# Minibinder variants against a clostridial bacteriocin transport accessory protein

Target, a bacteriocin transport accessory protein from Clostridia (possibly one domain of it): MIGNDTYREDVSLFKKVASSQADDLLSNEEVAIVYIGRETCPFCRKFAKKLSGLSNEINRTIYYVNSEDFSDDGISSFREKYNVVTVPGFIVRKNGEIEVRCDSSLPEDDILAMTK

Starting binder: NRYSVEELLALYRRFLTRYARSDAREIARAFARFIRRLRREARGDERLEQQVDEIEMDFASYLRERIRQNQ

The predicted pose of the binder on its target:
């Protein structure tokens, strides 16, 4: 428990954005990769560590929405729009389609497949 | 009856929609029954049991936010 939390370092590899910015990216860009989660969630910490370890292989910007950002009034609407039922949420727009997974145990190969 | 992770998430989404207008006591009571059912259905499957834990953690956060926004 204590001493294993690398969350801040892990998400520092991602580009932090507001929920409205993530919505714009997912609506307008040909490719967009968004992670949504919070530091206080152990499943999010597990997933963020796994995702950060894949940063070089993904080789695209991963955008980070902090689901506990009290200054972001759009979190609930964003989660409803993209069907982010639980966090961590991993959302990829590619080929005109959006895929969402809410599974902290998603294998690395499945994460990579979503981004290719 | 076997469930996939995605089916558990769909059940939880329907639960949240069904109780969206209920007060905090009613939704908490309903969730206690809901999560007990999911744990029974997930019993013996470690992947599903973890997903039930994730759902329970999410609901705790959801309930805290709902209470904070009302008061």
């Amino acid at each position: 428990m204590i001493g294993n939390d690398t969350y801040r370092e892990d998400v520092s590899l991602f580009k932090k954005v507001a929920s409205s910015q993530a919505d714009d990216l997912l609506s307008n860009e040909e490719v967009a990769i968004v992670y949504i989660g919070r530091e206080t969630c152990p499943f999010c910490r597990k997933f963020a560590k796994k995702l950060s370890g894949l940063s070089n292989e993904i080789n695209r910007t991963i955008y980070y929405v902090n689901s506990e950002d009290f200054s972001d009034d759009g979190i609930s609407s964003f989660r409803e729009k993209y069907n982010v039922v639980t966090v961590p949420g991993f959302i990829v727009r590619k080929n005109g389609e959006i895929e969402v997974r809410c599974d902290s145990s998603l294998p690395e190969d499945d994460i990579l497949a979503m981004t290719k | 009856n076997r469930y996939s992770v995605e089916e558990l998430l769909a059940l939880y989404r329907r639960f949240l929609t069904r109780y969206a207008r209920s007060d905090a006591r009613e939704i908490a009571r309903a969730f206690a029954r809901f999560i007990r059912r999911l744990r029974r259905e997930a019993r013996g499957d470690e992947r599903l049991e973890q997903q039930v834990d994730e759902i329970e953690m999410d609901f705790a956060s959801y309930l805290r936010e709902r209470i904070r926004q009302n008061q």

All structures and binding effects described here were predicted by computation, and none was measured.

## Helices 1 and 3 at target Val85, Phe43 and Arg38

The modeled complex suggested that Arg13→Ile, in helix 1 of the binder, loosened binding relative to the starting design, which remained the baseline. Arg13 had hydrogen-bonded to target Asn83 and rested against target Val85. Isoleucine has neither the reach nor the polar tip of arginine, but the variant could not be placed reliably, so its contacts were unknown.

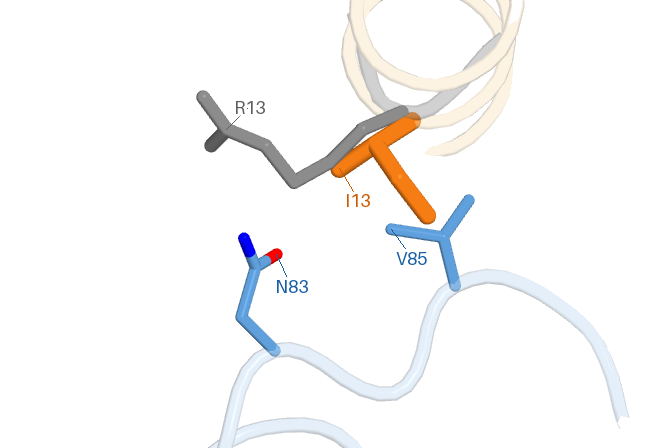
Arg13→Ile overlaid on the baseline pose, with the old side chain gray, the new one orange, and target Asn83 and Val85 blue. Dashes in these pictures mark polar contacts in a single prediction; some don't hold up in repeat predictions, and the text doesn't count them.

With Glu54→Asn in helix 3, the binder was predicted to bind about equally well. Both side chains touched target Phe43. Asparagine removed a negative charge near target Asp103 and exchanged a hydrogen bond to target Ser104 for bonds to Thr86 and the Val87 backbone. Gains and losses may have canceled, and the substitution was not kept.

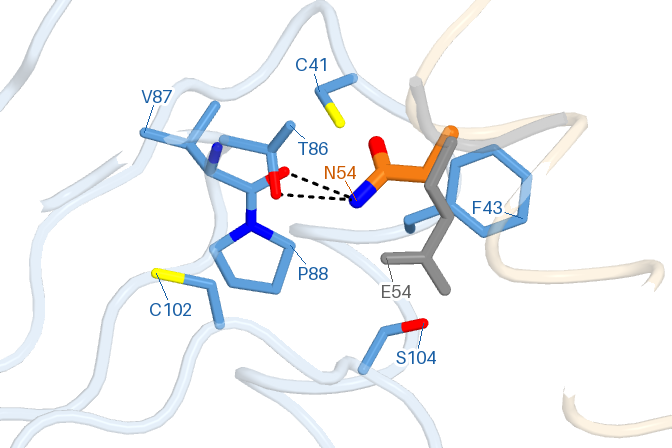
Glu54→Asn among target Phe43, Thr86, Val87 and Ser104.

Per the model, binding rose sharply after Ser61→Tyr in helix 3. Serine had only grazed target Arg38, whereas tyrosine lay against it. A broad aromatic ring suits the long chain and flat charged group of arginine, and it probably filled space that serine left open. This variant became the baseline.

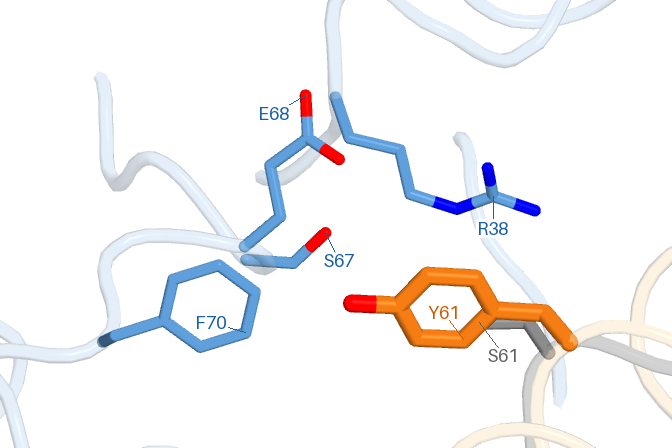
Ser61→Tyr with target Arg38, Ser67, Glu68 and Phe70.

The modeled complex indicated that Asp53→Ile in helix 3 weakened binding, and it was set aside. Isoleucine made fuller contact with target Phe43, which aspartate had only brushed. That apparently favorable hydrophobic pairing did not explain the loss.

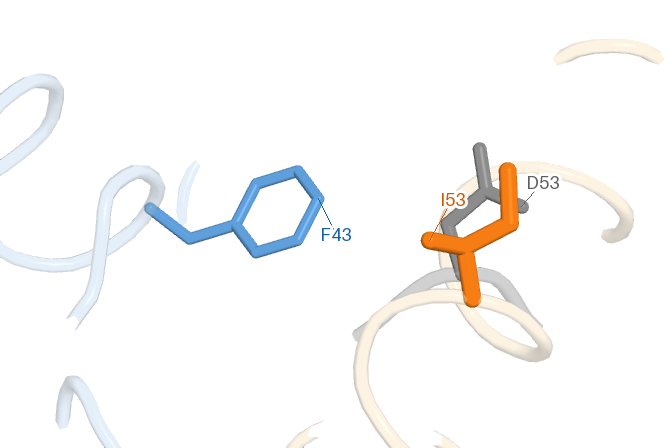
Asp53→Ile beside target Phe43.

With Leu9→Tyr in helix 1, the binder was expected to bind far worse than the baseline. Leucine had nestled against target Val85, Thr86 and Cys102, and no dependable pose emerged for the variant. The patch probably fitted leucine too closely to accept a larger, rigid ring. Leu9 stayed.

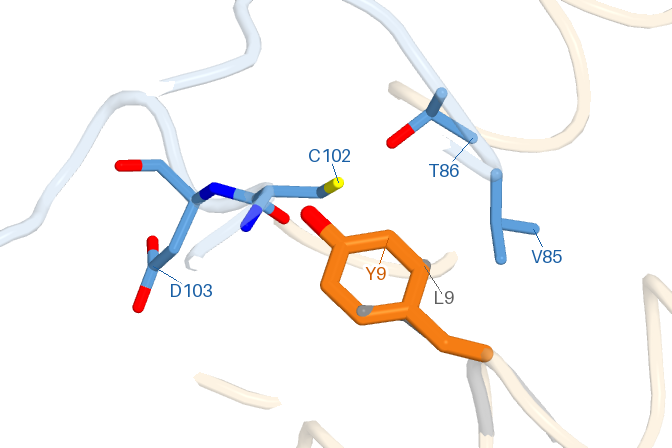
Leu9→Tyr overlaid on the baseline pose, with target Val85, Thr86, Cys102 and Asp103.

Computed binding moved upward after Met57→Asp in helix 3. Methionine had covered target Cys41, Pro42 and Phe43. Aspartate kept only Phe43 of these but formed a salt bridge with target Arg38, while binder Tyr61 gained contact with target Glu68. Pairing with the arginine seemed worth more than the lost hydrophobic surface, and Asp57 joined Tyr61 in the baseline.

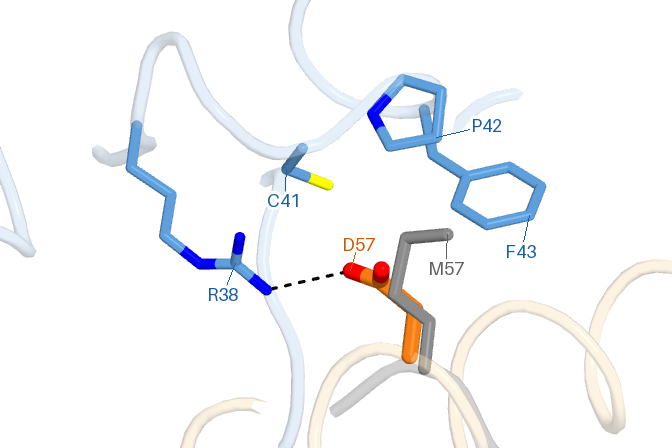
Met57→Asp with target Arg38, Cys41, Pro42 and Phe43.

The model suggested that Asp53→Tyr loosened binding relative to this baseline, and it was not adopted. Either residue touched target Phe43, but binder Gln50 lost its hydrogen bond to target Ser105, and binder Arg68 lost contact with target Phe70. The bulkier side chain may have shifted how helix 3 sat.

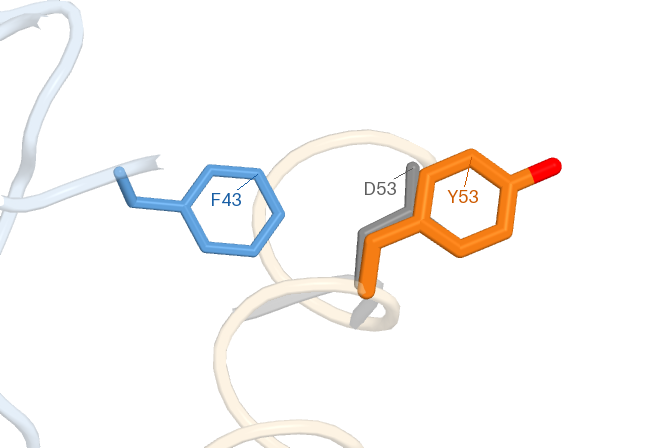
Asp53→Tyr next to target Phe43.

When Arg13→Ile was made alongside Tyr61 and Asp57, the binder was predicted to bind far worse. Arginine had still reached target Asn83 and Val85, and the variant had no trustworthy bound arrangement. The gains on helix 3 apparently could not make up for this change in helix 1, so Arg13 remained.

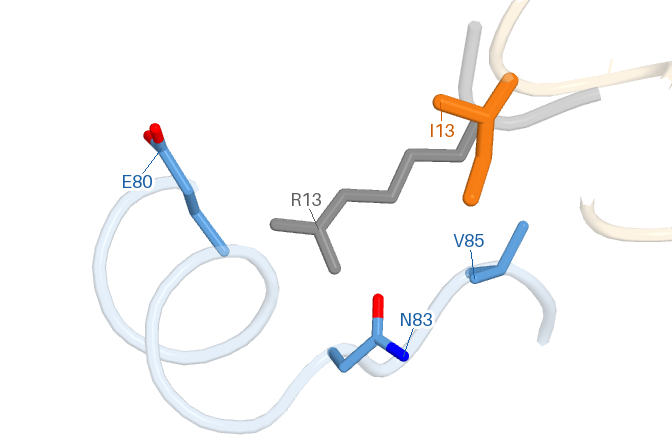
Arg13→Ile with target Glu80, Asn83 and Val85.

## Along helix 3

Per the model, binding improved when Glu54→Asn was made with Tyr61 and Asp57 present. Glutamate had hydrogen-bonded to the side chain and backbone of target Ser104, but sat near the like charge of target Asp103. Asparagine kept the contact with target Phe43 and bonded to the backbone of target Val87, and binder Val5 came against Asp103.

Relief of charge repulsion plausibly helped, perhaps more so once Asp57 had added another acid nearby, although the contacts did not settle why the same substitution had been neutral earlier. Asn54 was carried into the baseline.

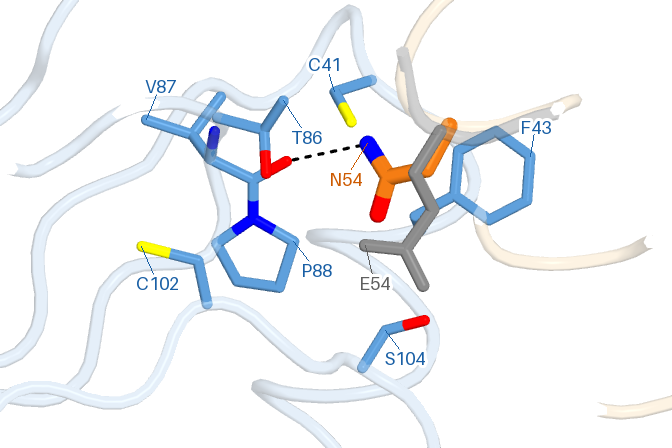
Glu54→Asn with target Phe43, Val87, Ser104 and their neighbors.

The modeled complex pointed to weaker binding with Asn54→Gln, so asparagine stayed. The longer amide still touched target Phe43 but bonded to target Ser104, as glutamate had, in place of the Val87 backbone. Binder Val5 left target Asp103, and binder Gln50 lost its bond to target Lys46. Side-chain length therefore seemed to matter as well as charge.

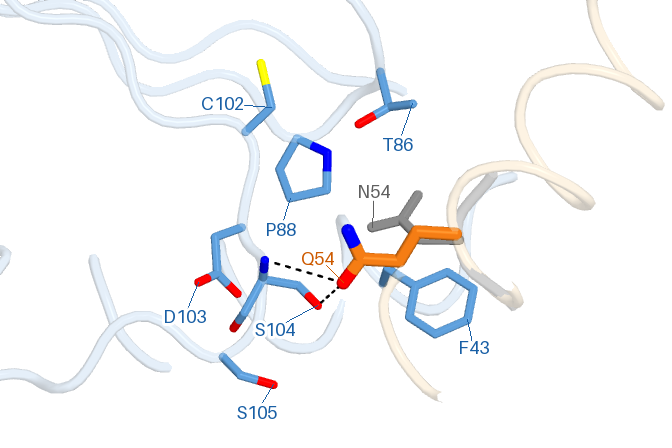
Asn54→Gln among target Phe43, Asp103, Ser104 and Ser105.

Given Asp57→His, the binder was expected to bind much worse than the baseline. Histidine preserved the contact with target Phe43 but not the salt bridge to target Arg38, and the bond from binder Gln50 to target Lys46 also disappeared. Like the comparison with methionine, this suggested that negative charge was what counted here. Asp57 was retained.

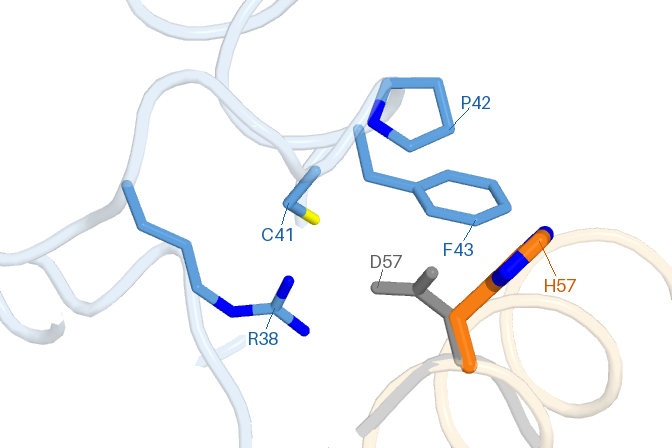
Asp57→His with target Arg38, Cys41, Pro42 and Phe43.

Predicted binding fell steeply after Tyr61→Leu, which was rejected. Leucine met target Arg38 but no longer reached target Glu68. Binder Gln50 lost its bonds to target Lys46 and Ser105, and binder Asp57 left target Phe43, although new hydrogen bonds joined binder Arg47 to target Ser105 and binder Asn54 to target Thr86. Leucine, like serine, probably lacked the reach and flat face that suited this site.

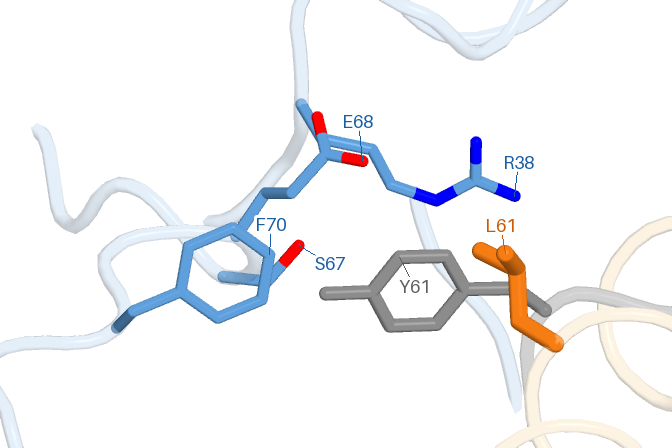
Tyr61→Leu with target Arg38, Ser67, Glu68 and Phe70.

## Around target Phe70, Lys46 and Arg101

The modeled complex suggested that Arg68→Met, near the end of helix 3, left binding about the same. Neither side chain held a lasting contact with the target in this background, which probably explained the indifference. The baseline was unchanged.

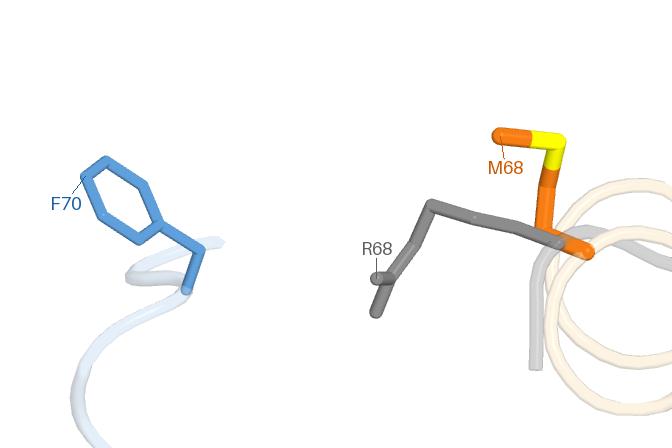
Arg68→Met with target Phe70.

With Gln50→Ser in helix 3, the binder was predicted to bind about as well as the baseline, which kept glutamine. Serine gave up the hydrogen bonds to target Lys46 and Ser105 and only skimmed those residues and Phe43. Such bonds may add little when water can satisfy the same groups, so their loss in other variants was a doubtful explanation for those outcomes.

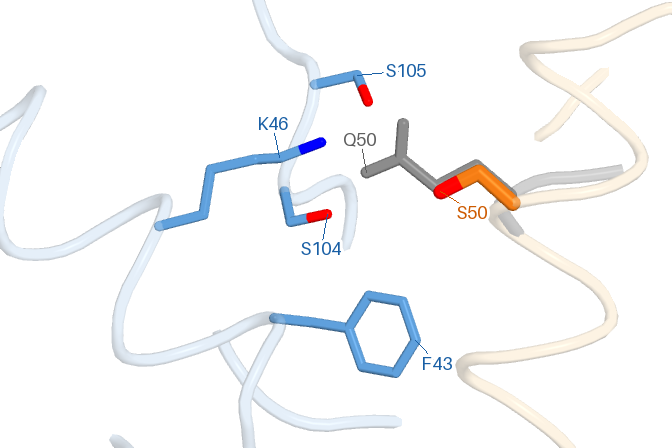
Gln50→Ser among target Phe43, Lys46, Ser104 and Ser105.

Per the model, binding moved neither up nor down appreciably after Glu6→Asn in helix 1. Glutamate had formed a salt bridge with target Arg101, and asparagine found no stable partner. This ion pair perhaps only just repaid the cost of shedding water. The substitution was not carried forward.

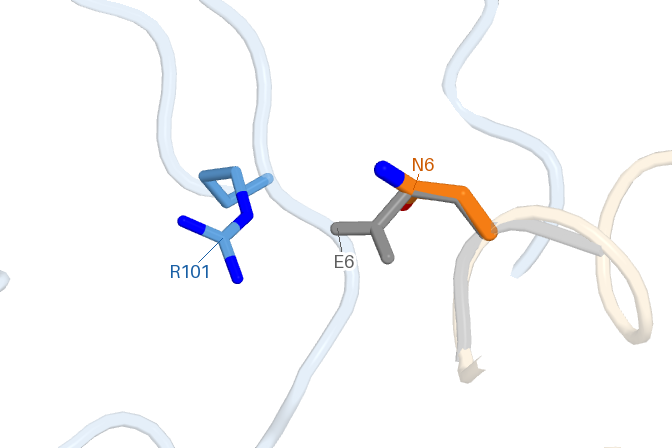
Glu6→Asn with target Arg101.

## The hydrophobic patches at target Val85 and Phe43

The model indicated that Arg13→Ile greatly loosened binding on the baseline containing Asn54, and again the variant's placement was uncertain. In this baseline arginine leaned on target Val85 without bonding to target Asn83, so that hydrogen bond was unlikely to be its whole contribution. Arg13 was kept.

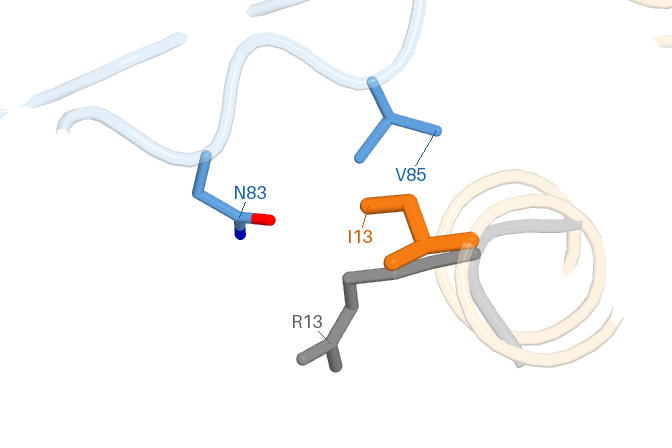
Arg13→Ile overlaid on the baseline pose, with target Asn83 and Val85.

With Leu9→Met, the binder was expected to bind far worse, and leucine stayed. Methionine maintained contact with target Val85 and Thr86 but lost target Cys102. Together with the tyrosine variant, this implied that the patch needed leucine's compact, branched shape, and that hydrophobicity alone was insufficient.

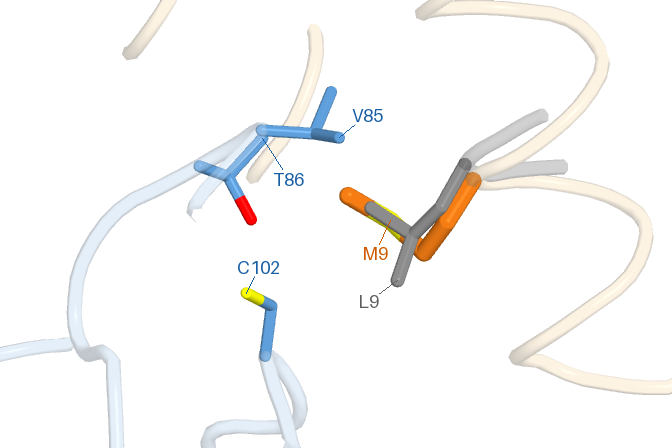
Leu9→Met with target Val85, Thr86 and Cys102.

Computed binding dropped sharply when Asp53→Tyr was made with Asn54 present. Tyrosine added target Pro42 to the existing Phe43 contact, but binder Asn54 switched from the target's Val87 backbone to Ser104, and binder Asp57 lost Phe43. Binder Arg47 also replaced Gln50 as the hydrogen-bond partner of target Ser105. The extra bulk appeared to unsettle its neighbors, and the baseline kept Asp53.

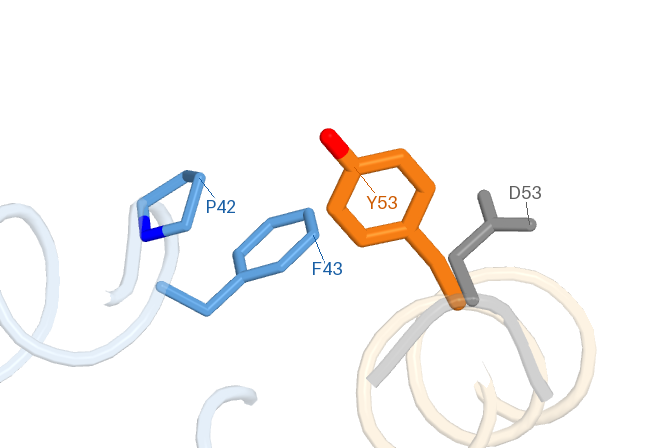
Asp53→Tyr beside target Pro42 and Phe43.

The modeled complex suggested much weaker binding with Arg13→Val, which was not adopted. Valine still touched target Val85. Binder Arg47 took over from Gln50 in bonding to target Ser105, and binder Asn54 gained a bond to target Ser104. These changes did not explain so large a loss. Valine and isoleucine both lack positive charge and branch close to the backbone, which helices tolerate poorly, and either feature could have contributed.

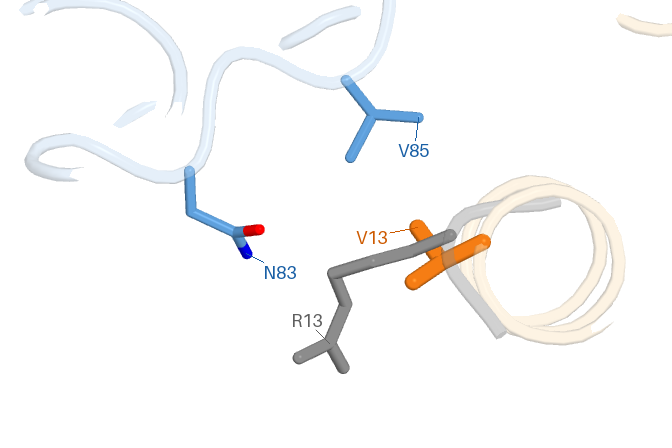
Arg13→Val with target Asn83 and Val85.

## The whole interface

The best design combined Glu54→Asn, Met57→Asp and Ser61→Tyr. It was predicted to bind far better than the starting binder, and its interface was modeled with confidence.

Final binder: NRYSVEELLALYRRFLTRYARSDAREIARAFARFIRRLRREARGDERLEQQVDNIEDDFAYYLRERIRQNQ

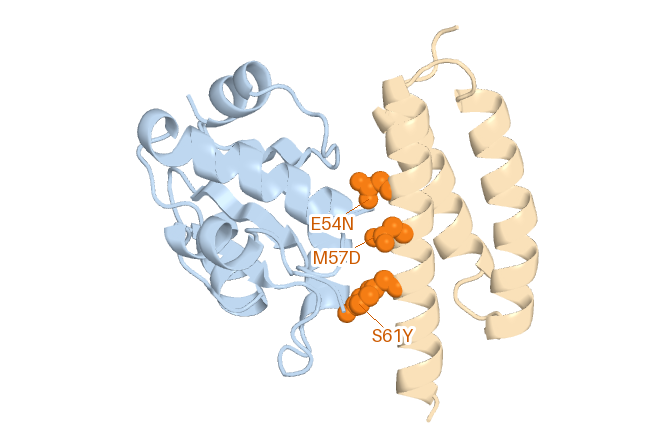
The final complex, with the target pale blue, the binder pale orange, and the side chains that differ from the start as orange spheres.

On binder helix 3, the predictions favored engaging target Arg38 with both a negative charge, Asp57, and an aromatic ring, Tyr61, which also reached target Glu68. With those in place, position 54 did best with a short, neutral amide that bonded to the backbone of target Val87. On helix 1, they favored leucine at position 9, against target Val85, Thr86 and Cys102, and the long, charged arginine at position 13.

Binder Tyr12 also lay against target Val85 and Thr86, and salt bridges linked binder Arg47 to target Asp103 and binder Asp58 to target Arg79, but these positions were never varied. Binder positions 6, 50 and 68 each tolerated the one substitution tried.

The predictions argued against larger hydrophobic residues in place of binder Asp53, isoleucine or valine at 13, tyrosine or methionine at 9, a longer amide at 54, and loss of the charge at 57 or the ring at 61. They also favored retesting a neutral substitution once its neighbors had changed.